Engineer: A phenylalanine on a strand, just after a pair of tyrosines, marks this site on a DUF3293 domain-containing protein from Polynucleobacter. The binder is a nanobody, numbered sequentially along its chain.

The target sequence is: MNFQRIYQKAHYSVLVPSVSGQDIELGFRIDESNQQIEELLTKHQRSTACFITASNPNGQRIDEQKNEARMKELETFIQEKQLPYYFGQGGDPKGAWIEKSLLVVGIELGDADQLARHFEQNAIVWLQRGLAPALRWYI

The starting binder is: QVQLQESGGGLVQAGGSLRLSCAASGSISSSHHMTWYRQAPGKQREWVATMFGPDITDYASSVEGRFTLSRDNAKNTVYLQMNSLKPEDTAVYYCNLRSFSGSYWGQGTQVTVSS

Modelled complex:
């Protein structure tokens, strides 16, 4: 499986409350600068965020119930760190696969690395003010 | 499935206070985010405040310092305490509840602030 190619071409999105009174899907791609991401970081007065899932460890599909439990564990960690976060998903541009994910605003890189390794994730998306979204690999 | 009901709106003089409630028909968990929006006549609906999970809050700059979110888990209810109200706060206020399982909206409650 060529995860580098798959993740590089994926679409990543989060649901953000909007002026239109519904959640707006805020989409982004690896290596493409994104003004809406910059605005979200500015809103929270933070310079970093990570886009991470606890689902499907090692890139292998598992039961939805197991993925739900893993995502709940991830949420609990983020809440204990008192970090704002948004519900999102990463997936194939044509819809062949979709993974529930979280955008975690203001997380320190060391904590993001620990979460990624704990949940056995191949990569996360690392977001920094002034930089395009980038993959960070653990394999 | 969750149904939401807002209450607590009304007419108040500038400088006054109101507390809005958003009551859920089912359990609200630590995985739910609660967001208040408002819509004034002839204007777009705007974001007011969000509670991320059980206790992390964020506010629009126009209301920060005047509005406060809180929750009562025993009543499955989230509150928006609105102090130092201004005529510009006049709007229908809507609550939204979100998790991975879905998004739910209330019907709205009218707040009118007279000068």
């Amino acid at each position: 499986m060529n995860f580098q190619r798959i993740y590089q071409k994926a679409h990543y999105s989060v649901l953000v409350p909007s002026v239109s009174g519904q959640d707006i899907e805020l989409g982004f791609r690896i290596d493409e600068s994104n003004q809406q991401i910059e605005e979200l970081l500015t809103k929270h007065q933070r310079s970093t965020a990570c886009f991470i899932t606890a689902s499907n460890p090692n890139g292998q599909r598992i039961d939805e119930q197991k993925n739900e439990a893993r995502m709940k564990e991830l949420e609990t960690f983020i809440q204990e760190k008192q970090l704002p976060y948004y519900f999102g998903q990463g997936g194939d541009p044509k819809g062949a696969w979709i993974e529930k994910s979280l955008l975690v605003v203001g997380i320190e890189l060391g904590d993001a690395d620990q979460l990624a390794r704990h949940f056995e994730q191949n990569a996360i998306v690392w977001l920094q003010r002034g930089l395009a979204p980038a993959l960070r690999w653990y394999i | 499935q969750v149904q939401l009901q807002e209450s607590g709106g009304g007419l108040v003089q500038a400088g006054g206070s109101l507390r809005l409630s958003c009551a859920a028909s089912g359990s609200i968990s630590s995985s739910h985010h609660m967001t208040w929006y408002r819509q004034a006549p002839g204007k777009q609906r705007e974001w007011v405040a969000t509670m991320f999970g059980p206790d992390i809050t964020d506010y629009a700059s126009s209301v920060e310092g005047r509005f406060t979110l809180s929750r009562d888990n025993a009543k499955n209810t989230v509150y928006l305490q609105m102090n130092s109200l201004k005529p510009e706060d006049t709007a229908v206020y809507y609550c939204n509840l979100r998790s991975f399982s879905g998004s739910y909206w209330g019907q709205g409650t009218q707040v009118t602030v007279s000068s």

Analyst: That residue is the target's F87, following Y85 and Y86. All the structures and binding effects here are computed, not measured. Each mutant is compared with the parent, the best design so far.

Engineer: If you try H to W at position 33, in the binder's CDR1, what do you anticipate for binding?

Analyst: A large predicted decline. H33 packs against the target's Y85 and F87 and hydrogen-bonds to Y85. Tryptophan keeps F87 and reaches P17 and Y86, but lets go of Y85. The bulkier ring probably cannot sit where histidine makes that bond.

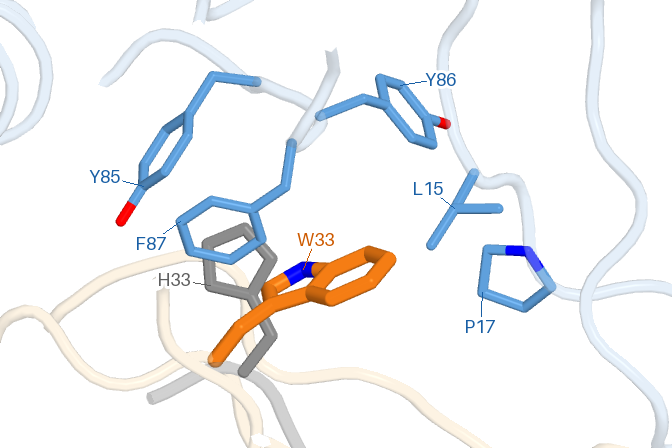
H to W at position 33 near the target's Y85, Y86 and F87, with the old side chain gray, the new one orange and target residues blue. Only one of the repeated predictions is pictured each time, with dashes for its possible hydrogen bonds; the discussion ignores those that don't recur across predictions.

Engineer: Does F to N at position 52, in CDR2, leave affinity intact?

Analyst: No, predicted affinity drops sharply. F52 lies against the target's H44, P84, Y85 and Y86. Asparagine keeps only the P84 packing and bonds to Y85's backbone, while the whole binder shifts. A small polar group seems a poor replacement for that broad ring.

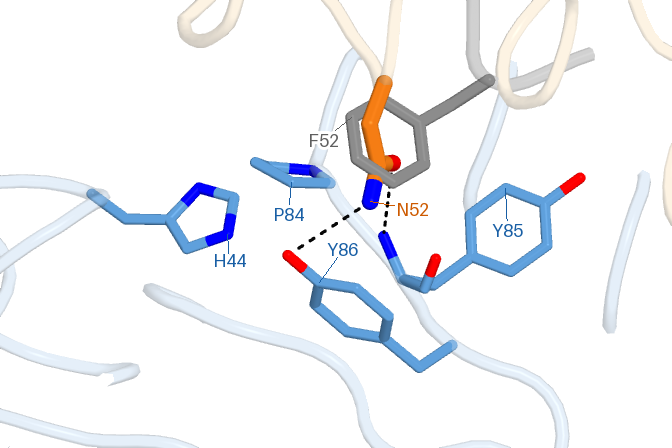
F to N at position 52, with the target's H44, P84, Y85 and Y86.

Engineer: Will H to Y at position 33 let the binder engage more strongly?

Analyst: No, far less strongly in the prediction. Tyrosine packs only on the target's F87, losing both the packing and the bond with Y85. Being aromatic and polar is apparently not enough to mimic histidine.

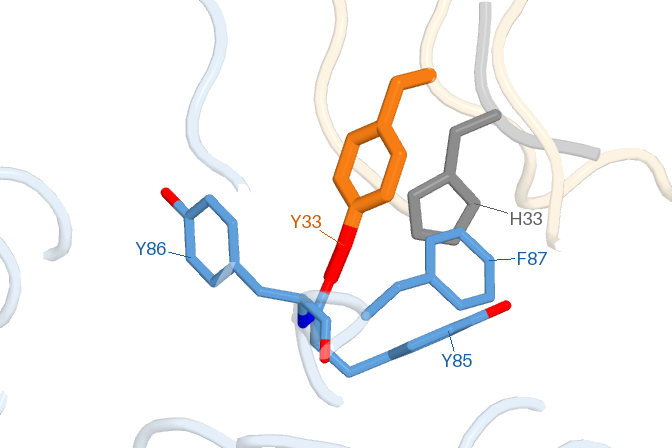
H to Y at position 33, with the target's Y85, Y86 and F87.

Engineer: What do you expect from F to G at position 100, in CDR3?

Analyst: A steep decline in computed binding. The binder's F100 nestles among the target's M71, F87, K100, S101 and L102. Glycine offers just a backbone hydrogen bond to K100, so that largely nonpolar surface presumably goes uncovered.

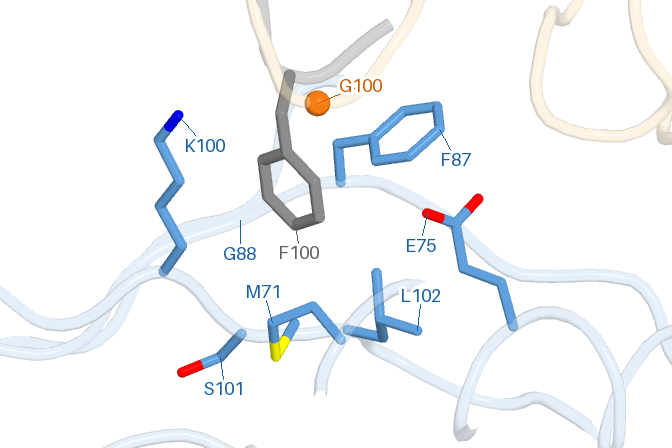
F to G at position 100, with the target's M71, F87, K100 and L102.

Engineer: Does affinity survive H to L at position 33?

Analyst: No, it is predicted to fall a long way. Leucine still packs on the target's Y85 and F87, but its side chain cannot hydrogen-bond. Even new backbone bonds from the binder's S31 fail to compensate, suggesting that histidine's own bond matters.

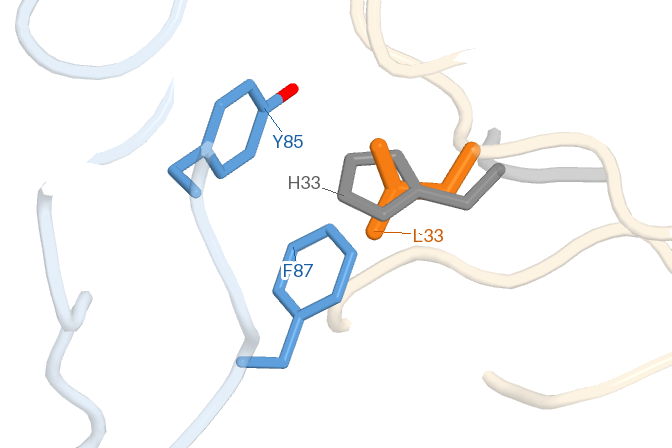
H to L at position 33, with the target's Y85 and F87.

Engineer: Will S to K at position 103, in CDR3, tighten binding?

Analyst: No, modelled binding is much weaker. Serine only grazes the target's D23, whereas lysine forms a salt bridge with it. However, the binder's H33 loses its bond to Y85, and its F52 comes off P84. Accommodating the long side chain may disturb the fit elsewhere.

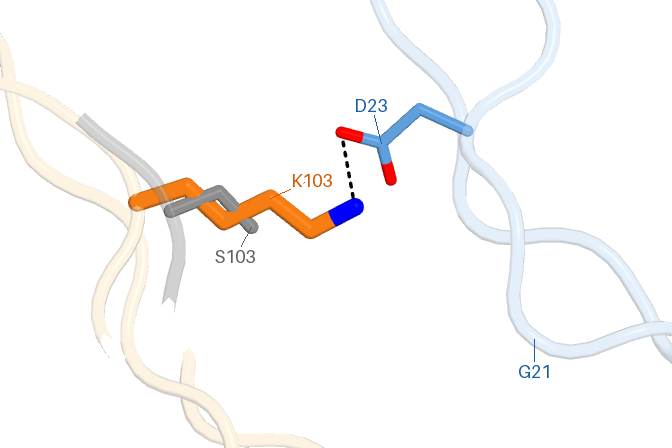
S to K at position 103, with the target's G21 and D23.

Engineer: What would you anticipate from F to Y at position 52?

Analyst: A large predicted decline. Tyrosine keeps the target's H44 and P84 but loses Y85 and Y86, and the binder's H33 no longer bonds to Y85. As asparagine also loses that packing, this spot appears to prefer a ring without polar additions.

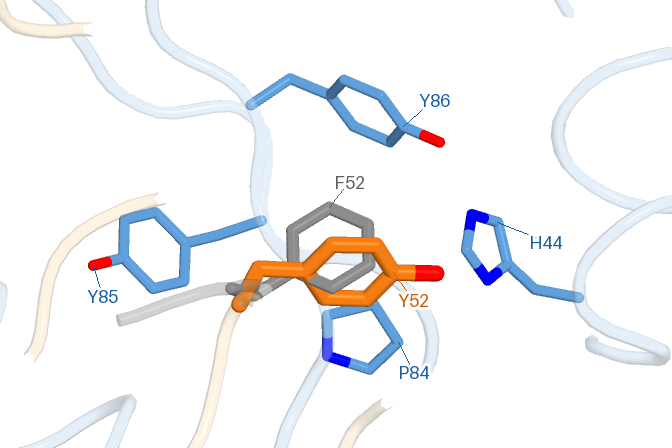
F to Y at position 52, with the target's H44, P84, Y85 and Y86.

Engineer: Does S to A at position 31, in CDR1, preserve affinity?

Analyst: No, computed affinity drops heavily. Serine hydrogen-bonds to E75 on a target helix, while alanine makes no lasting contact. The bond from the binder's H33 to Y85 goes too, so the hydroxyl may help position the loop.

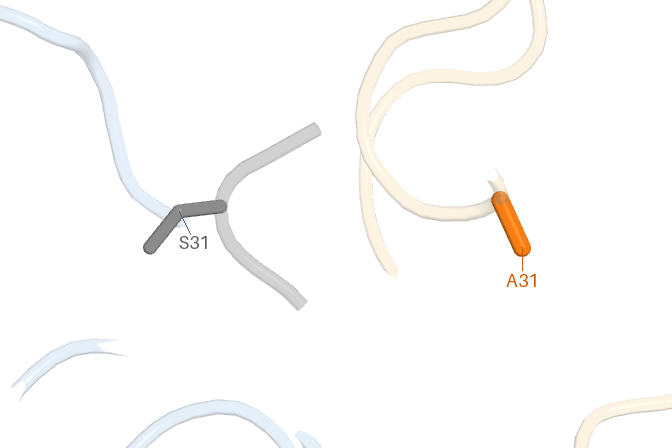
S to A at position 31, with the old binder laid onto the new pose and no target residue near enough to draw.

Engineer: Will I to V at position 56, in CDR2, let the binder hold on more strongly?

Analyst: Yes, more strongly by prediction. Isoleucine rests on the target's Q82 alone, while valine also meets L83 and P84. The shorter branched side chain probably settles closer to that loop. This mutant becomes the parent.

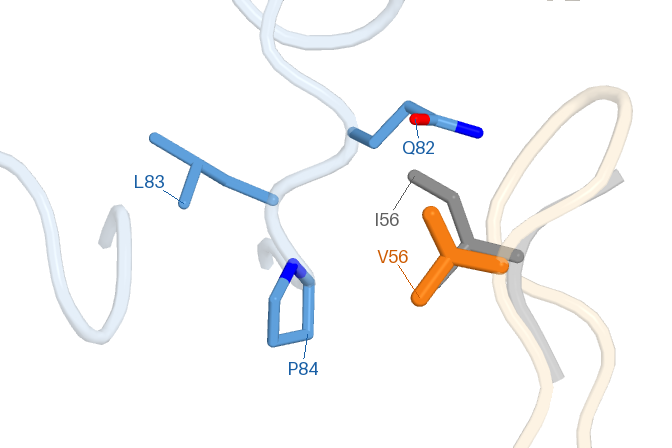
I to V at position 56, with the target's Q82, L83 and P84.

Engineer: And if you try D to V at position 55, next door?

Analyst: Essentially no change in predicted binding. Aspartate just brushes the target's Q82, and valine packs against it. That added contact seems too peripheral to matter, and the parent keeps D55.

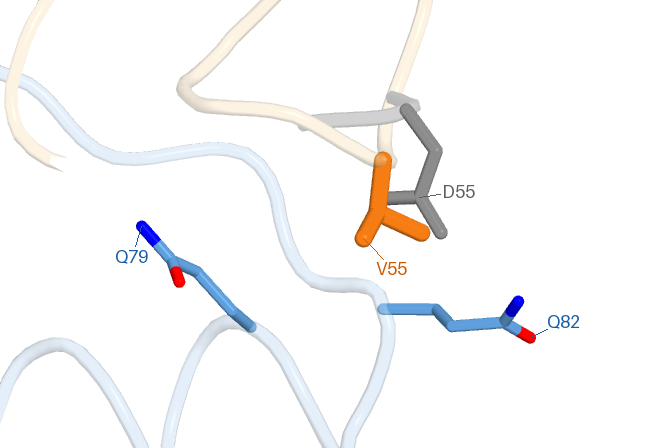
D to V at position 55, with the target's Q79 and Q82.

Engineer: Does F to W at position 100 leave affinity intact?

Analyst: Yes, modelled affinity is about the same. Tryptophan covers the target's M71, F87, K100 and L102, though not S101. The binder's D58 trades its salt bridge with K43 for a hydrogen bond to H44. Either aromatic ring evidently covers what glycine cannot, and F100 stays.

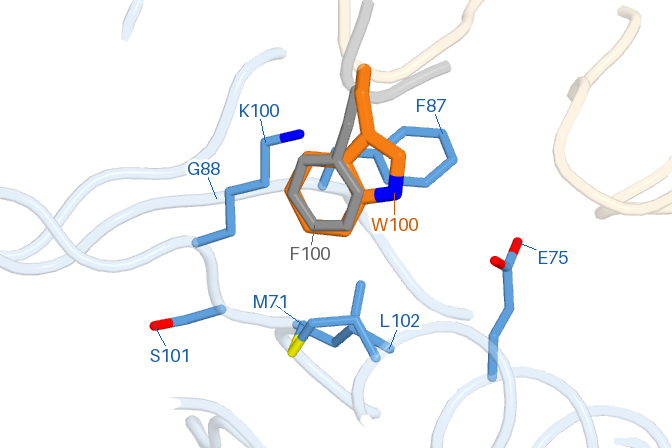
F to W at position 100, with the target's M71, F87, K100 and L102.

Engineer: Will P to E at position 54, in CDR2, strengthen the interaction?

Analyst: Yes, it is predicted to be stronger. Proline packs on the target's Q79, whereas glutamate hydrogen-bonds to it through its backbone. The binder's S30 moves its backbone bond from Q79 to K72, S31 gains packing on the target's F87, and H33 bonds to the backbone of Y85. The benefit may come from releasing proline's backbone constraint rather than from adding charge. The new parent carries V56 and E54.

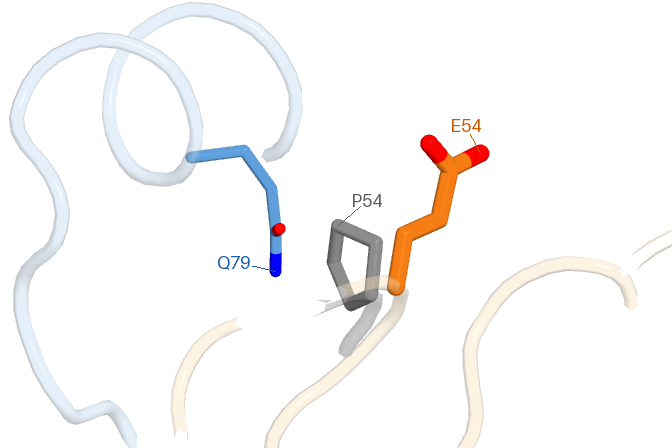
P to E at position 54, with the target's Q79.

Engineer: On that parent, what do you anticipate from H to I at position 33?

Analyst: A large decline in computed binding. Isoleucine retains packing on the target's Y85 and F87 but cannot bond to Y85's backbone. The binder's E54 also loses its bond to Q79. Every replacement for H33 so far forfeits its bond with Y85, a plausible common cause.

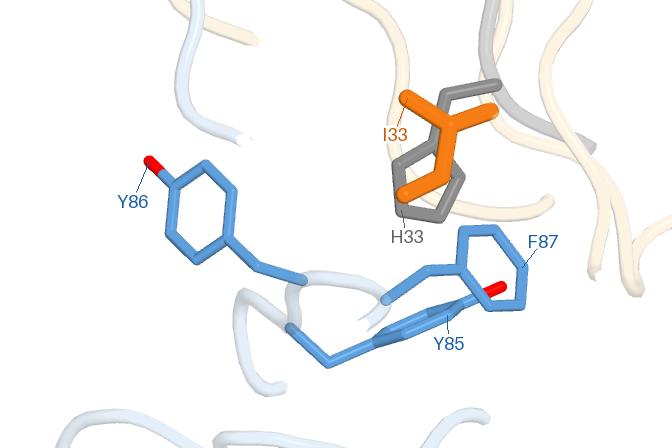
H to I at position 33, with the target's Y85, Y86 and F87.

Engineer: Does V to S at position 56 keep affinity intact?

Analyst: No, predicted affinity falls steeply. In this parent, valine packs on the target's Q82 and L83, which serine hardly reaches. The binder's D55 also loses a hydrogen bond to Q82. The position seems to need some nonpolar bulk, with valine fitting better than isoleucine.

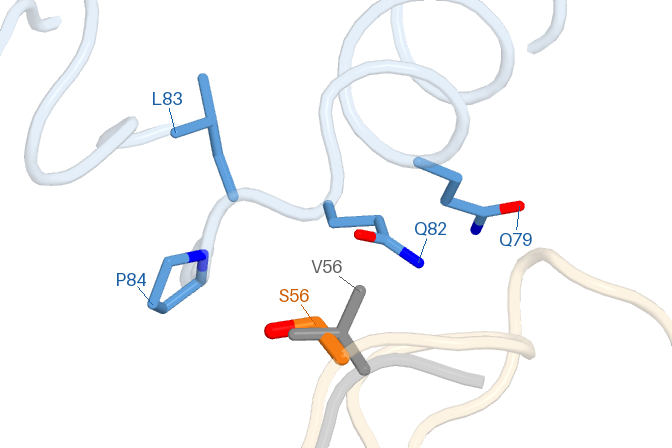
V to S at position 56, with the target's Q79, Q82, L83 and P84.

Engineer: Will S to G at position 103 let the binder engage more strongly?

Analyst: No, less strongly in the model. Serine's faint contact with the target's D23 disappears, as do the bonds from the binder's S30 to K72 and E54 to Q79. The local contact hardly explains this. Since lysine also fares poorly, serine may help CDR3 hold its shape.

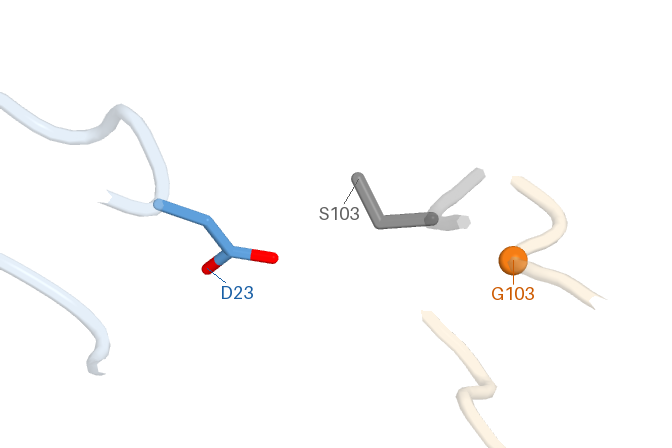
S to G at position 103, with the target's D23.

Engineer: What do you expect from R to L at position 98, in CDR3?

Analyst: An improvement in predicted binding. Arginine packs on the target's D23 and forms a salt bridge with it. Leucine gives that up and lies against L15 and P17, while the binder's framework residues R45 and W47 gain packing on V19 and H44 respectively. Covering the nonpolar patch appears to be worth more than the charge pair. L98 joins V56 and E54 in the parent.

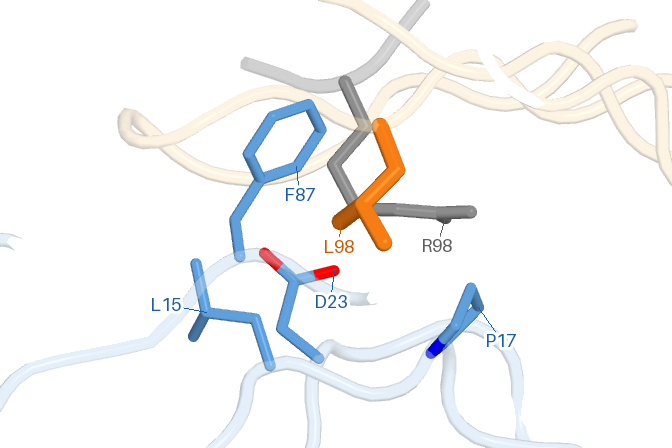
R to L at position 98, with the target's L15, P17, D23 and F87.

Engineer: Does L to Y at position 98 leave affinity intact?

Analyst: No, computed affinity drops. Tyrosine keeps the packing on the target's L15 and P17, adds F87, and hydrogen-bonds to the backbone at L15 and F87. Those contacts do not explain a decline, though crowding or the cost of burying a hydroxyl might. L98 stays.

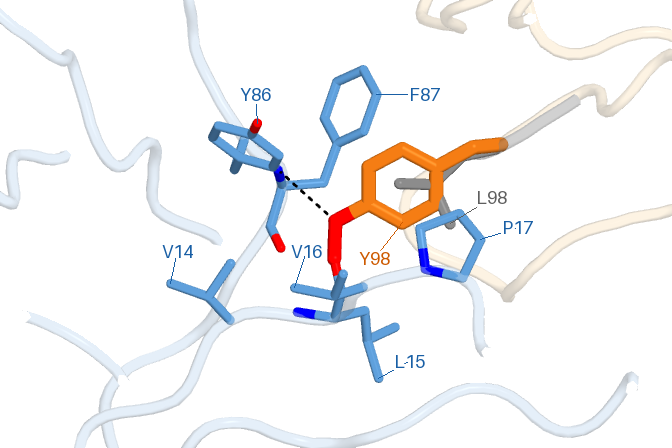
L to Y at position 98, with the target's L15, P17 and F87.

Engineer: Will S to T at position 99, in CDR3, make the binder engage more strongly?

Analyst: No, about as strongly by prediction. Both side chains only skim the target's L15 and F87, so the extra methyl group seems to find little to do. The parent keeps S99.

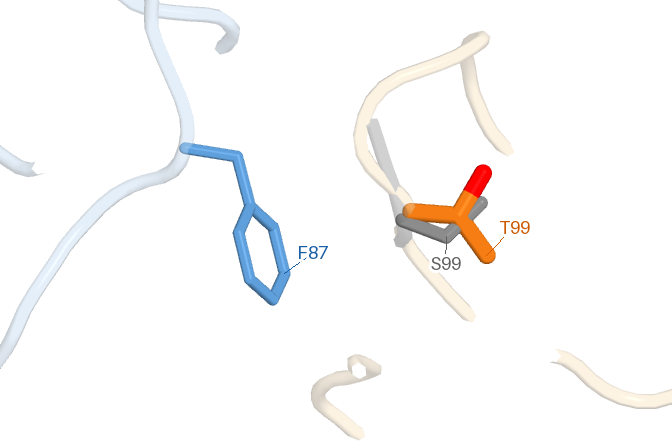
S to T at position 99, with the target's F87.

Engineer: Which design comes out best overall?

Analyst: The one with P to E at position 54, I to V at position 56 and R to L at position 98. It is predicted to bind far better than the starting design, and its interface is modelled with confidence.

Its sequence is: QVQLQESGGGLVQAGGSLRLSCAASGSISSSHHMTWYRQAPGKQREWVATMFGEDVTDYASSVEGRFTLSRDNAKNTVYLQMNSLKPEDTAVYYCNLLSFSGSYWGQGTQVTVSS

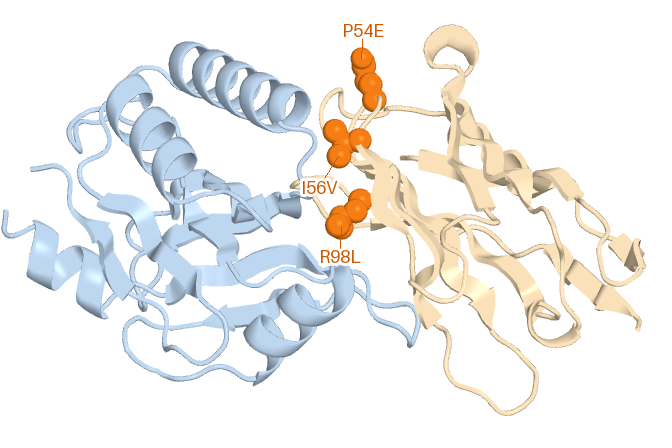
The final complex, with the target pale blue, the binder pale orange and the side chains that differ from the start as orange spheres.

Engineer: So what does this target want from a binder?

Analyst: The predictions favor close packing around the target's strand from Y85 to F87, supported by well-placed hydrogen bonds. On the binder, that means histidine at 33 to bond with Y85, phenylalanine at 52 against H44 and P84 through Y86, and phenylalanine or tryptophan at 100 over F87, K100 and L102. They also favor serine at 31 for the target's E75, serine at 103 beside D23, and glutamate over proline at 54. Compact nonpolar side chains suit the flanks: valine at 56 against the target's Q82 and L83, and leucine at 98 on L15 and P17. Binder positions 55 and 99 tolerate the substitutions tried.

The predictions argue against replacing the binder's H33 or S31, putting polar groups at 52 or 56, stripping the ring from 100, or using lysine or glycine at 103. Nor do they reward salt bridges to the target's D23, or extra contacts for their own sake, as tyrosine at 98 shows.